# Substitutions in a nanobody designed against a DUF7684 protein

The target was a DUF7684 domain-containing protein from Pseudomonadota.

Target sequence: MSDVPVYLHLPGGSTPPDLGGPSPFRAVVMVEQIVPLEWQMAVSDWLVRSGCLSMMAWGRDCGYWDDSVDLASLRILGYGEIPDDQLVMTSWHEHESLSDVFSFSKRHAFHSEVELQRTLLVHIADRSQEPYMLRTYAEA

Starting nanobody (both chains numbered sequentially): EVQLVESGGGVVQPGGSLRLSCVASRITRSSGGMAWYRQTPGNQRDWLATIGRMGLTDYADSVKGRFTVSRDNAKNTVYLQMNSLRPEDTALYYCRDQLGEYWGQGTLVTVSS

The two are predicted to dock like this:
Amino acid sequence: MSDVPVYLHLPGGSTPPDLGGPSPFRAVVMVEQIVPLEWQMAVSDWLVRSGCLSMMAWGRDCGYWDDSVDLASLRILGYGEIPDDQLVMTSWHEHESLSDVFSFSKRHAFHSEVELQRTLLVHIADRSQEPYMLRTYAEA
Amino acid sequence: EVQLVESGGGVVQPGGSLRLSCVASRITRSSGGMAWYRQTPGNQRDWLATIGRMGLTDYADSVKGRFTVSRDNAKNTVYLQMNSLRPEDTALYYCRDQLGEYWGQGTLVTVSS
């Protein structure tokens, strides 16, 4: 199936778009901006509600983004038992290049219970860098 | 295998404080998040608080402002500081690995005059 990712420029404070229904996907969240925690938690909720089952955080505060997505999955899926096919896998990539995290997304970011068919590149930054990001992803 | 051991329960008067501990025998490759629950006889376990690997926390409304979760990763231990205790806080308190199915045996907290 397609390896072409979807690039999403998401400036801090903006409203994330509706992704058109629950379909499982992996996300690379690239944080190049300082953002309010409340907004970070809202974006984390949005990822989980949209069907994200694998999230790789890169950039500023990426460990805290790992935490916020974990907490969002617990809030949304319930603080009881979570079915194996709804577990959200997270990682953070603190000392890696962008190419390295894209390579990890392509080769290692699978889900044990669900085949992930789509990749979303969420770029949290002031300015869009779509051509650069898509080229870097393709060459990784 | 993860084994979770809760401790610190006891009898306290209303308005008092207790600190519960949860020691994990080993940390797995999971997210490392830990959560506290409580249960009264005949009822489901109620979630109280969660702490993530990096220290982000979340609390149930019923305990927000009175309970504080914290962690000491060097000791593989998570704490629940409970202040301003009320009789309705009387329960068996459990910790749980966020991604695992393991529960401890619980530690009893009794709040009575």

All structures and binding outcomes described here came from prediction, and none was measured.

## Round 1: R53S and D58E

Together, R53S and D58E in CDR2 ranked worse than the starting nanobody, which remained the working design. Ser53 hydrogen-bonded to target Asp67 but lacked the arginine's salt bridge to Asp66 and its packing against Trp92. Glu58 kept the salt bridge to target Arg75 while losing a hydrogen bond to Tyr79. Either loss may have contributed.

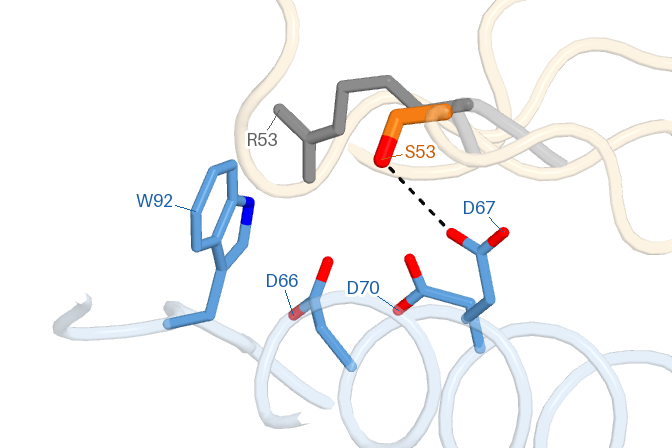
R53S near target Asp66, Asp67, Asp70 and Trp92, with the old side chain gray, the new one orange and target residues blue. In every panel, a dashed line is a polar contact in that particular model; the text goes by what most predictions agree on, which may be fewer bonds.

## Round 2: S31I and G100R

S31I in CDR1 and G100R in CDR3 were predicted to be neutral and were not retained. Although the pose shifted, neither new side chain made steady contact with the target.

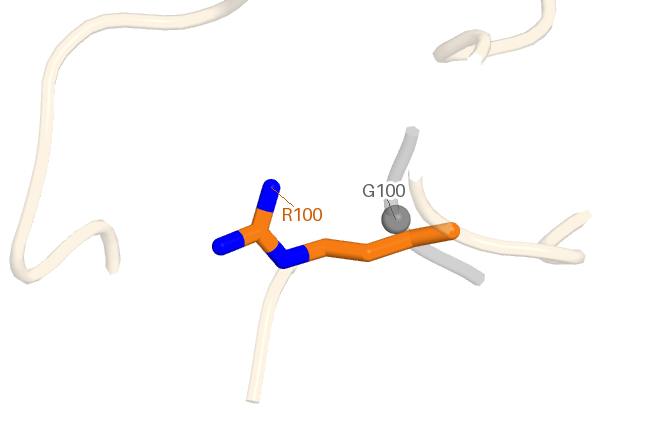
G100R, with no target residue near enough to draw.

## Round 3: R53E and L56K

With R53E and L56K, predicted affinity decreased sharply. No reliable pose emerged, and the pair was discarded. Glutamate may have been repelled by target Asp66, while lysine replaced a leucine that had rested against target Tyr64, Asp67 and Ser68.

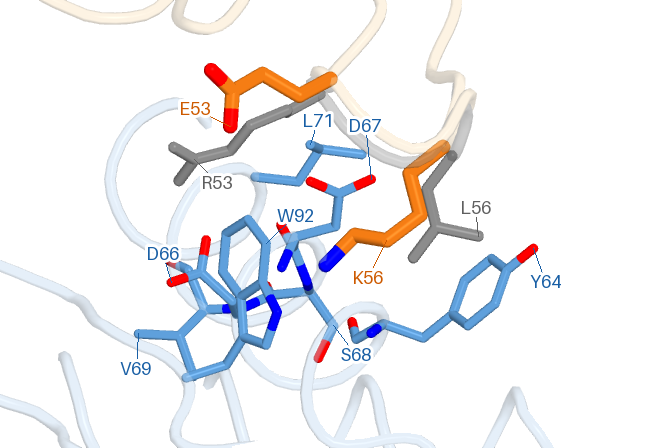
L56K and R53E laid onto the earlier pose, near target Tyr64, Asp66, Asp67 and Trp92.

## Round 4: T50S, G52L, L56P and D58L

The CDR2 substitutions T50S, G52L, L56P and D58L were predicted to be strongly deleterious and were dropped. The complex could not be modelled with confidence, so the cause remained unclear. Proline lacks a backbone NH and may have disrupted the main-chain hydrogen bond from position 56 to target Asp67.

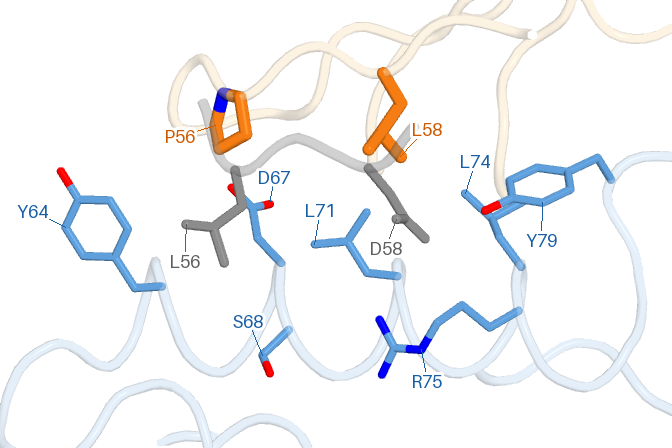
L56P and D58L near target Tyr64, Asp67, Arg75 and Tyr79.

## Round 5: G52Y and L56I

The variant carrying G52Y and L56I ranked far worse, leaving the working design unchanged. Gly52 had lain at the edge of contact with target Asp67 and Leu71. Without a dependable pose, the effect of adding a ring there could not be separated from that of the β-branched Ile56.

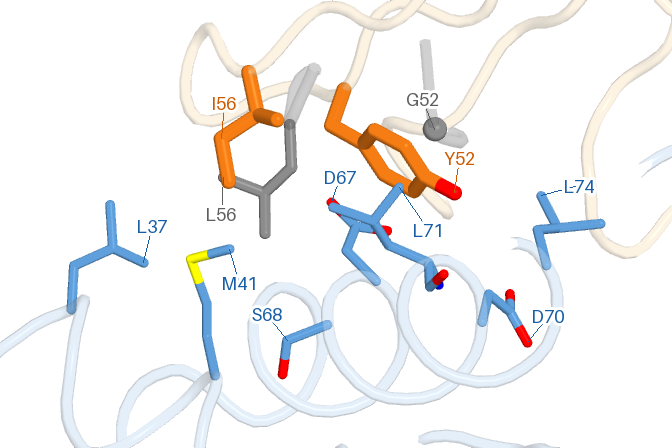
L56I and G52Y near target Asp67, Asp70, Leu71 and Leu74.

## Round 6: G55R and T57W

G55R and T57W greatly decreased predicted affinity and were rejected. The pose was again uncertain. The backbone of Gly55 had hydrogen-bonded to target Asp67, and Thr57 had grazed Leu71, so two large side chains may have distorted this part of CDR2.

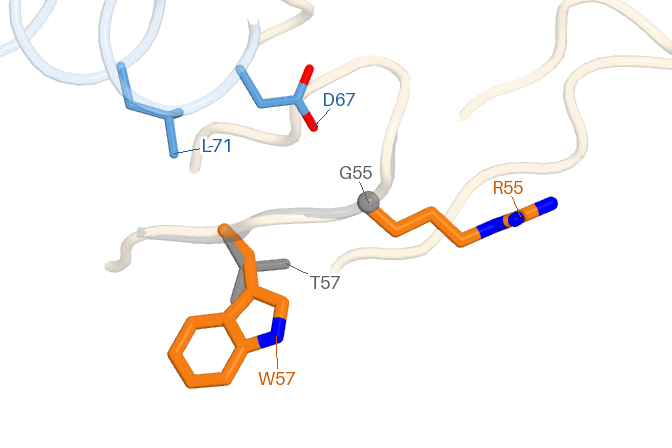
G55R and T57W beside target Asp67 and Leu71.

## Round 7: S30R, G52F, D58V and L99H

S30R, G52F, D58V and L99H were jointly predicted to be beneficial, and the variant became the working design. Phe52 covered the target helix at Asp67, Asp70, Leu71 and Leu74, a surface that glycine had hardly reached. In CDR3, Leu99 had only brushed target Leu87. His99, whose ring can both pack and hydrogen-bond, lay against strand residues Met89 and Thr90 and bonded to Asp70, Thr90 and the Val88 backbone.

In CDR1, Arg30 newly reached target Met89 and the backbones of His108 and Phe110, while neighboring Arg29 gained a salt bridge to target Glu96. These additions apparently outweighed the loss of Asp58's links to target Arg75 and Tyr79 and of the backbone bonds from binder residues 55 and 56 to Asp67. No single substitution could be credited.

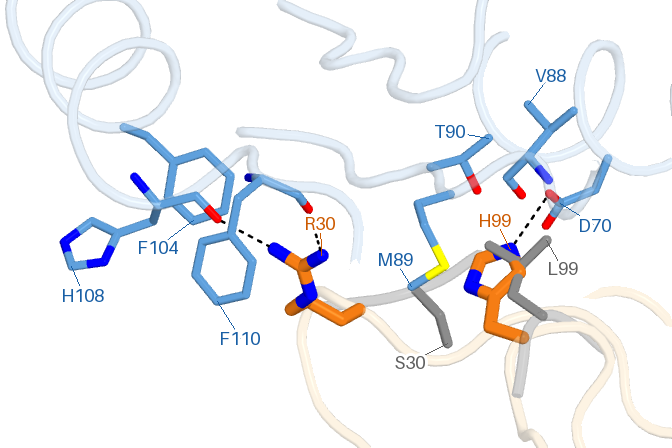
L99H and S30R, with the old binder laid onto the new pose, near target Asp70, Val88, Met89, Thr90, His108 and Phe110.

## Round 8: R53S and E101Q

Predicted affinity increased with R53S and E101Q, and both were carried forward. Glu101 in CDR3 had sat close to target Asp84 and Glu113. Glutamine still packed against Asp84 and presumably relieved the charge repulsion, although a hydrogen bond to Ser112 disappeared. Ser53 lost contact with target Trp92 but kept the backbone bond to Asp67. Unlike in round 1, Arg53 had no salt bridge to give up, which may have made its replacement less costly.

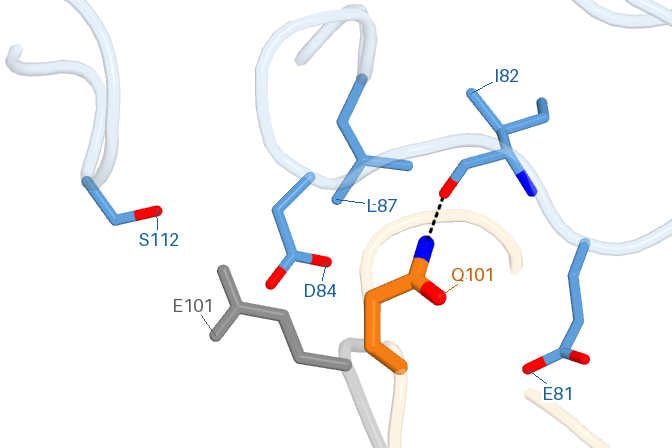
E101Q near target Glu81, Asp84, Leu87 and Ser112.

## Round 9: S53D and Q98H

Combining S53D with Q98H proved strongly deleterious in the prediction, and neither was kept. Asp53 placed a negative charge beside target Asp66, the same conflict suspected for glutamate in round 3. His98 in CDR3 preserved glutamine's packing against target Asp70 and Leu74 but not its hydrogen bond to the Asp70 backbone. Binder Thr50 and Phe52 also lost contact with Leu74.

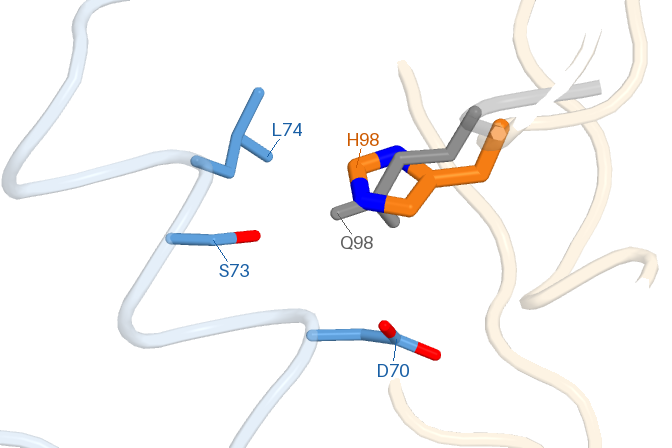
Q98H beside target Asp70, Ser73 and Leu74.

## Round 10: R29I and S53G

R29I with S53G ranked much worse and was set aside. Arg29 had formed a main-chain hydrogen bond with target Trp92, packed against His93 and paired with Glu96, whereas isoleucine made no lasting contact. Gly53 kept the bond to target Asp67, but binder Thr50 and Phe52 again left Leu74. Weaker anchoring of both loops was a plausible explanation.

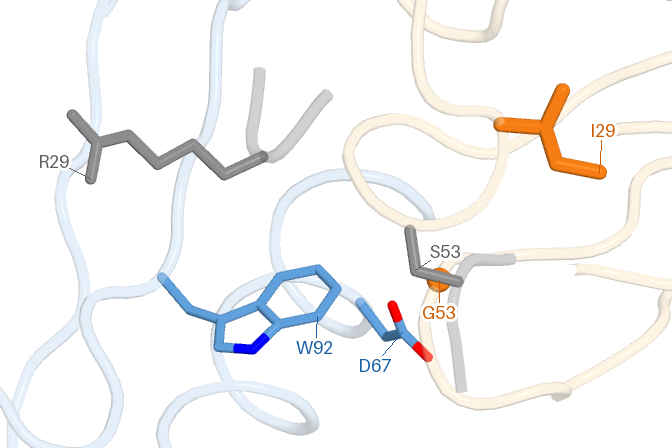
R29I and S53G, with the old binder laid onto the new pose, near target Asp67 and Trp92.

## Round 11: R30S, S31T, F52L and Q98D

A large decrease in predicted affinity followed R30S, S31T, F52L and Q98D, so the working design stood. Leu52 retained only Asp67 from the helical patch that phenylalanine had covered, and Asp98 brought a like charge close to target Asp70. Both were likely liabilities. In CDR1, Ser30 touched target Trp92 where arginine had touched Phe104, Thr31 made no stable contact, and Arg29 lost its salt bridge.

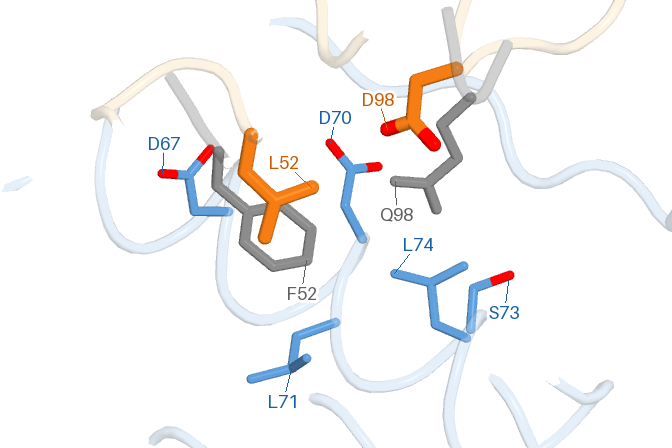
F52L and Q98D near target Asp67, Asp70, Leu71 and Leu74.

## Round 12: G32N, M54Q, L56G and Q98I

G32N, M54Q, L56G and Q98I left predicted affinity essentially unchanged and were not adopted. Gln54 reproduced methionine's contacts with target Gly63, Tyr64 and Asp67, missing only Trp92. Binder Gly32 and Leu56 had been marginal to the interface, so their replacement removed little. Ile98 still packed against target Asp70, without glutamine's hydrogen bond or its contact with Leu74.

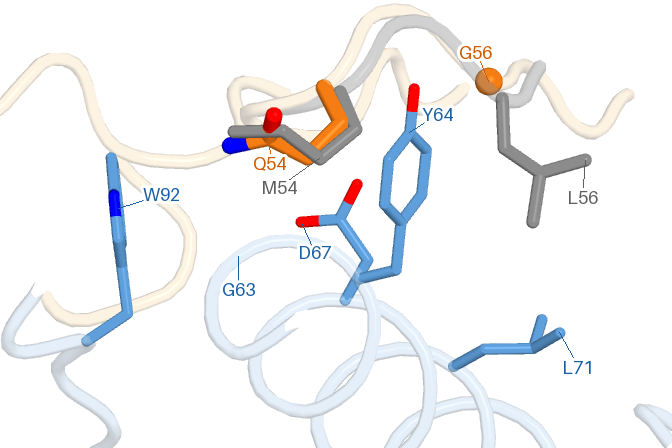
M54Q and L56G near target Gly63, Tyr64, Asp67, Leu71 and Trp92.

## Round 13: S31T and V58L

The conservative pair S31T and V58L ranked about level with the working design, which was kept. Thr31 remained peripheral, and Leu58, like valine, only skimmed target Leu71 and Tyr79.

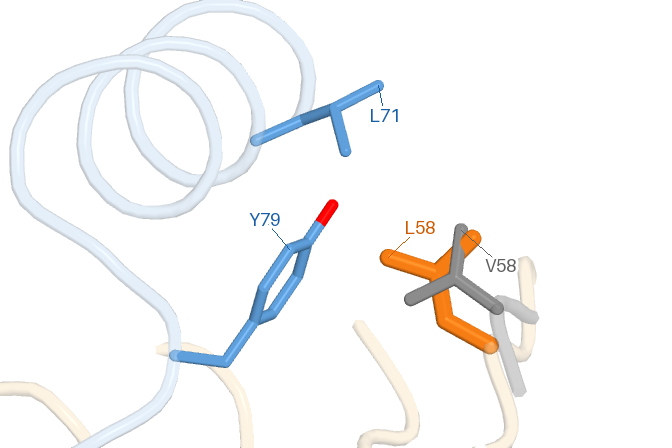
V58L beside target Leu71 and Tyr79.

## Round 14: G33L and Q98I

For G33L and Q98I, predicted affinity increased, giving a new working design. Leu33 in CDR1 packed against target Asp70 and Leu74, taking over the surface previously held by Gln98, while Ile98 merely grazed Leu87. Binder Val58 also settled against target Tyr79, although Arg29 lost its salt bridge. Because Q98I had appeared in the neutral round 12, hydrophobic packing by Leu33 was the likelier source of the gain, but it was not tested alone.

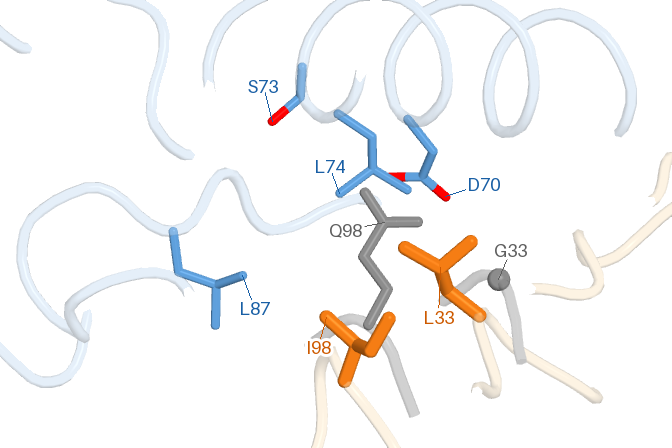
Q98I and G33L near target Asp70, Ser73, Leu74 and Leu87.

## Round 15: L33R and L56M

L33R and L56M were predicted to be highly deleterious and were not kept. Arg33 maintained the packing against target Asp70 and Leu74 and added a salt bridge to Asp70, while Met56 touched Leu71 as leucine had. However, the pose shifted: framework residues Tyr37 and Trp47 lost their contacts with target Tyr79, and Arg45 lost its salt bridge to Glu81. The new ion pair apparently could not compensate.

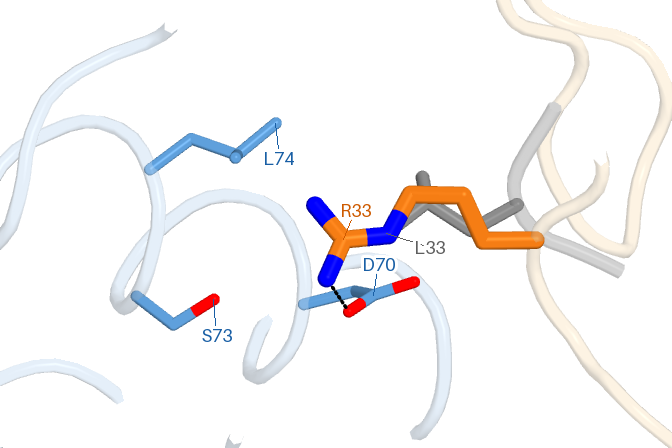
L33R beside target Asp70, Ser73 and Leu74.

## The final design and the target's preferences

The best design was that of round 14, which ranked far better than the start and had a confidently predicted interface. It carried S30R, G33L, G52F, R53S, D58V, Q98I, L99H and E101Q.

Final sequence: EVQLVESGGGVVQPGGSLRLSCVASRITRRSGLMAWYRQTPGNQRDWLATIFSMGLTVYADSVKGRFTVSRDNAKNTVYLQMNSLRPEDTALYYCRDIHGQYWGQGTLVTVSS

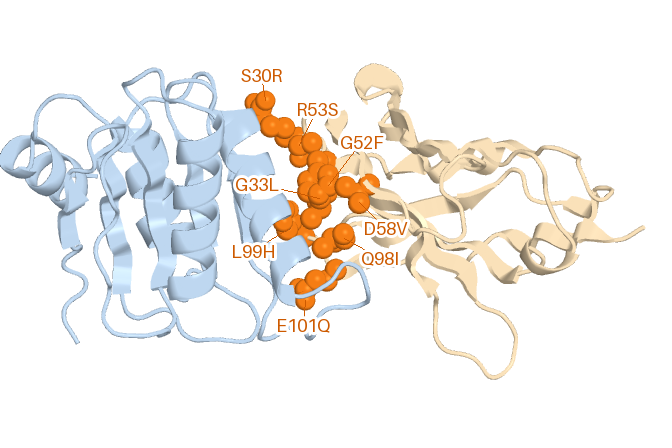
The final complex, with the target pale blue, the binder pale orange and side chains that differ from the start as orange spheres.

The predictions favored hydrophobic cover of the target helix from Asp67 to Leu74, supplied by binder Phe52 and Leu33, with Leu56 against Leu71. Binder residues 53 and 54 held target Asp67 through their backbones, and His99 linked target Asp70 to the strand around Thr90. Binder Arg30 paired with target Glu94, and the uncharged Gln101 hydrogen-bonded to Asp84. On the framework side, Tyr37, Trp47 and Arg45 held the target's Tyr79–Glu81 loop, assisted by the aliphatic Val58 of CDR2.

The predictions disfavored acidic side chains at binder positions 53, 98 and 101, which lay near target carboxylates. Variants that removed Arg29 or Phe52, enlarged positions 55 and 57, or traded framework contacts for a salt bridge also ranked poorly. Because substitutions were always tested in combination, these preferences remained inferences.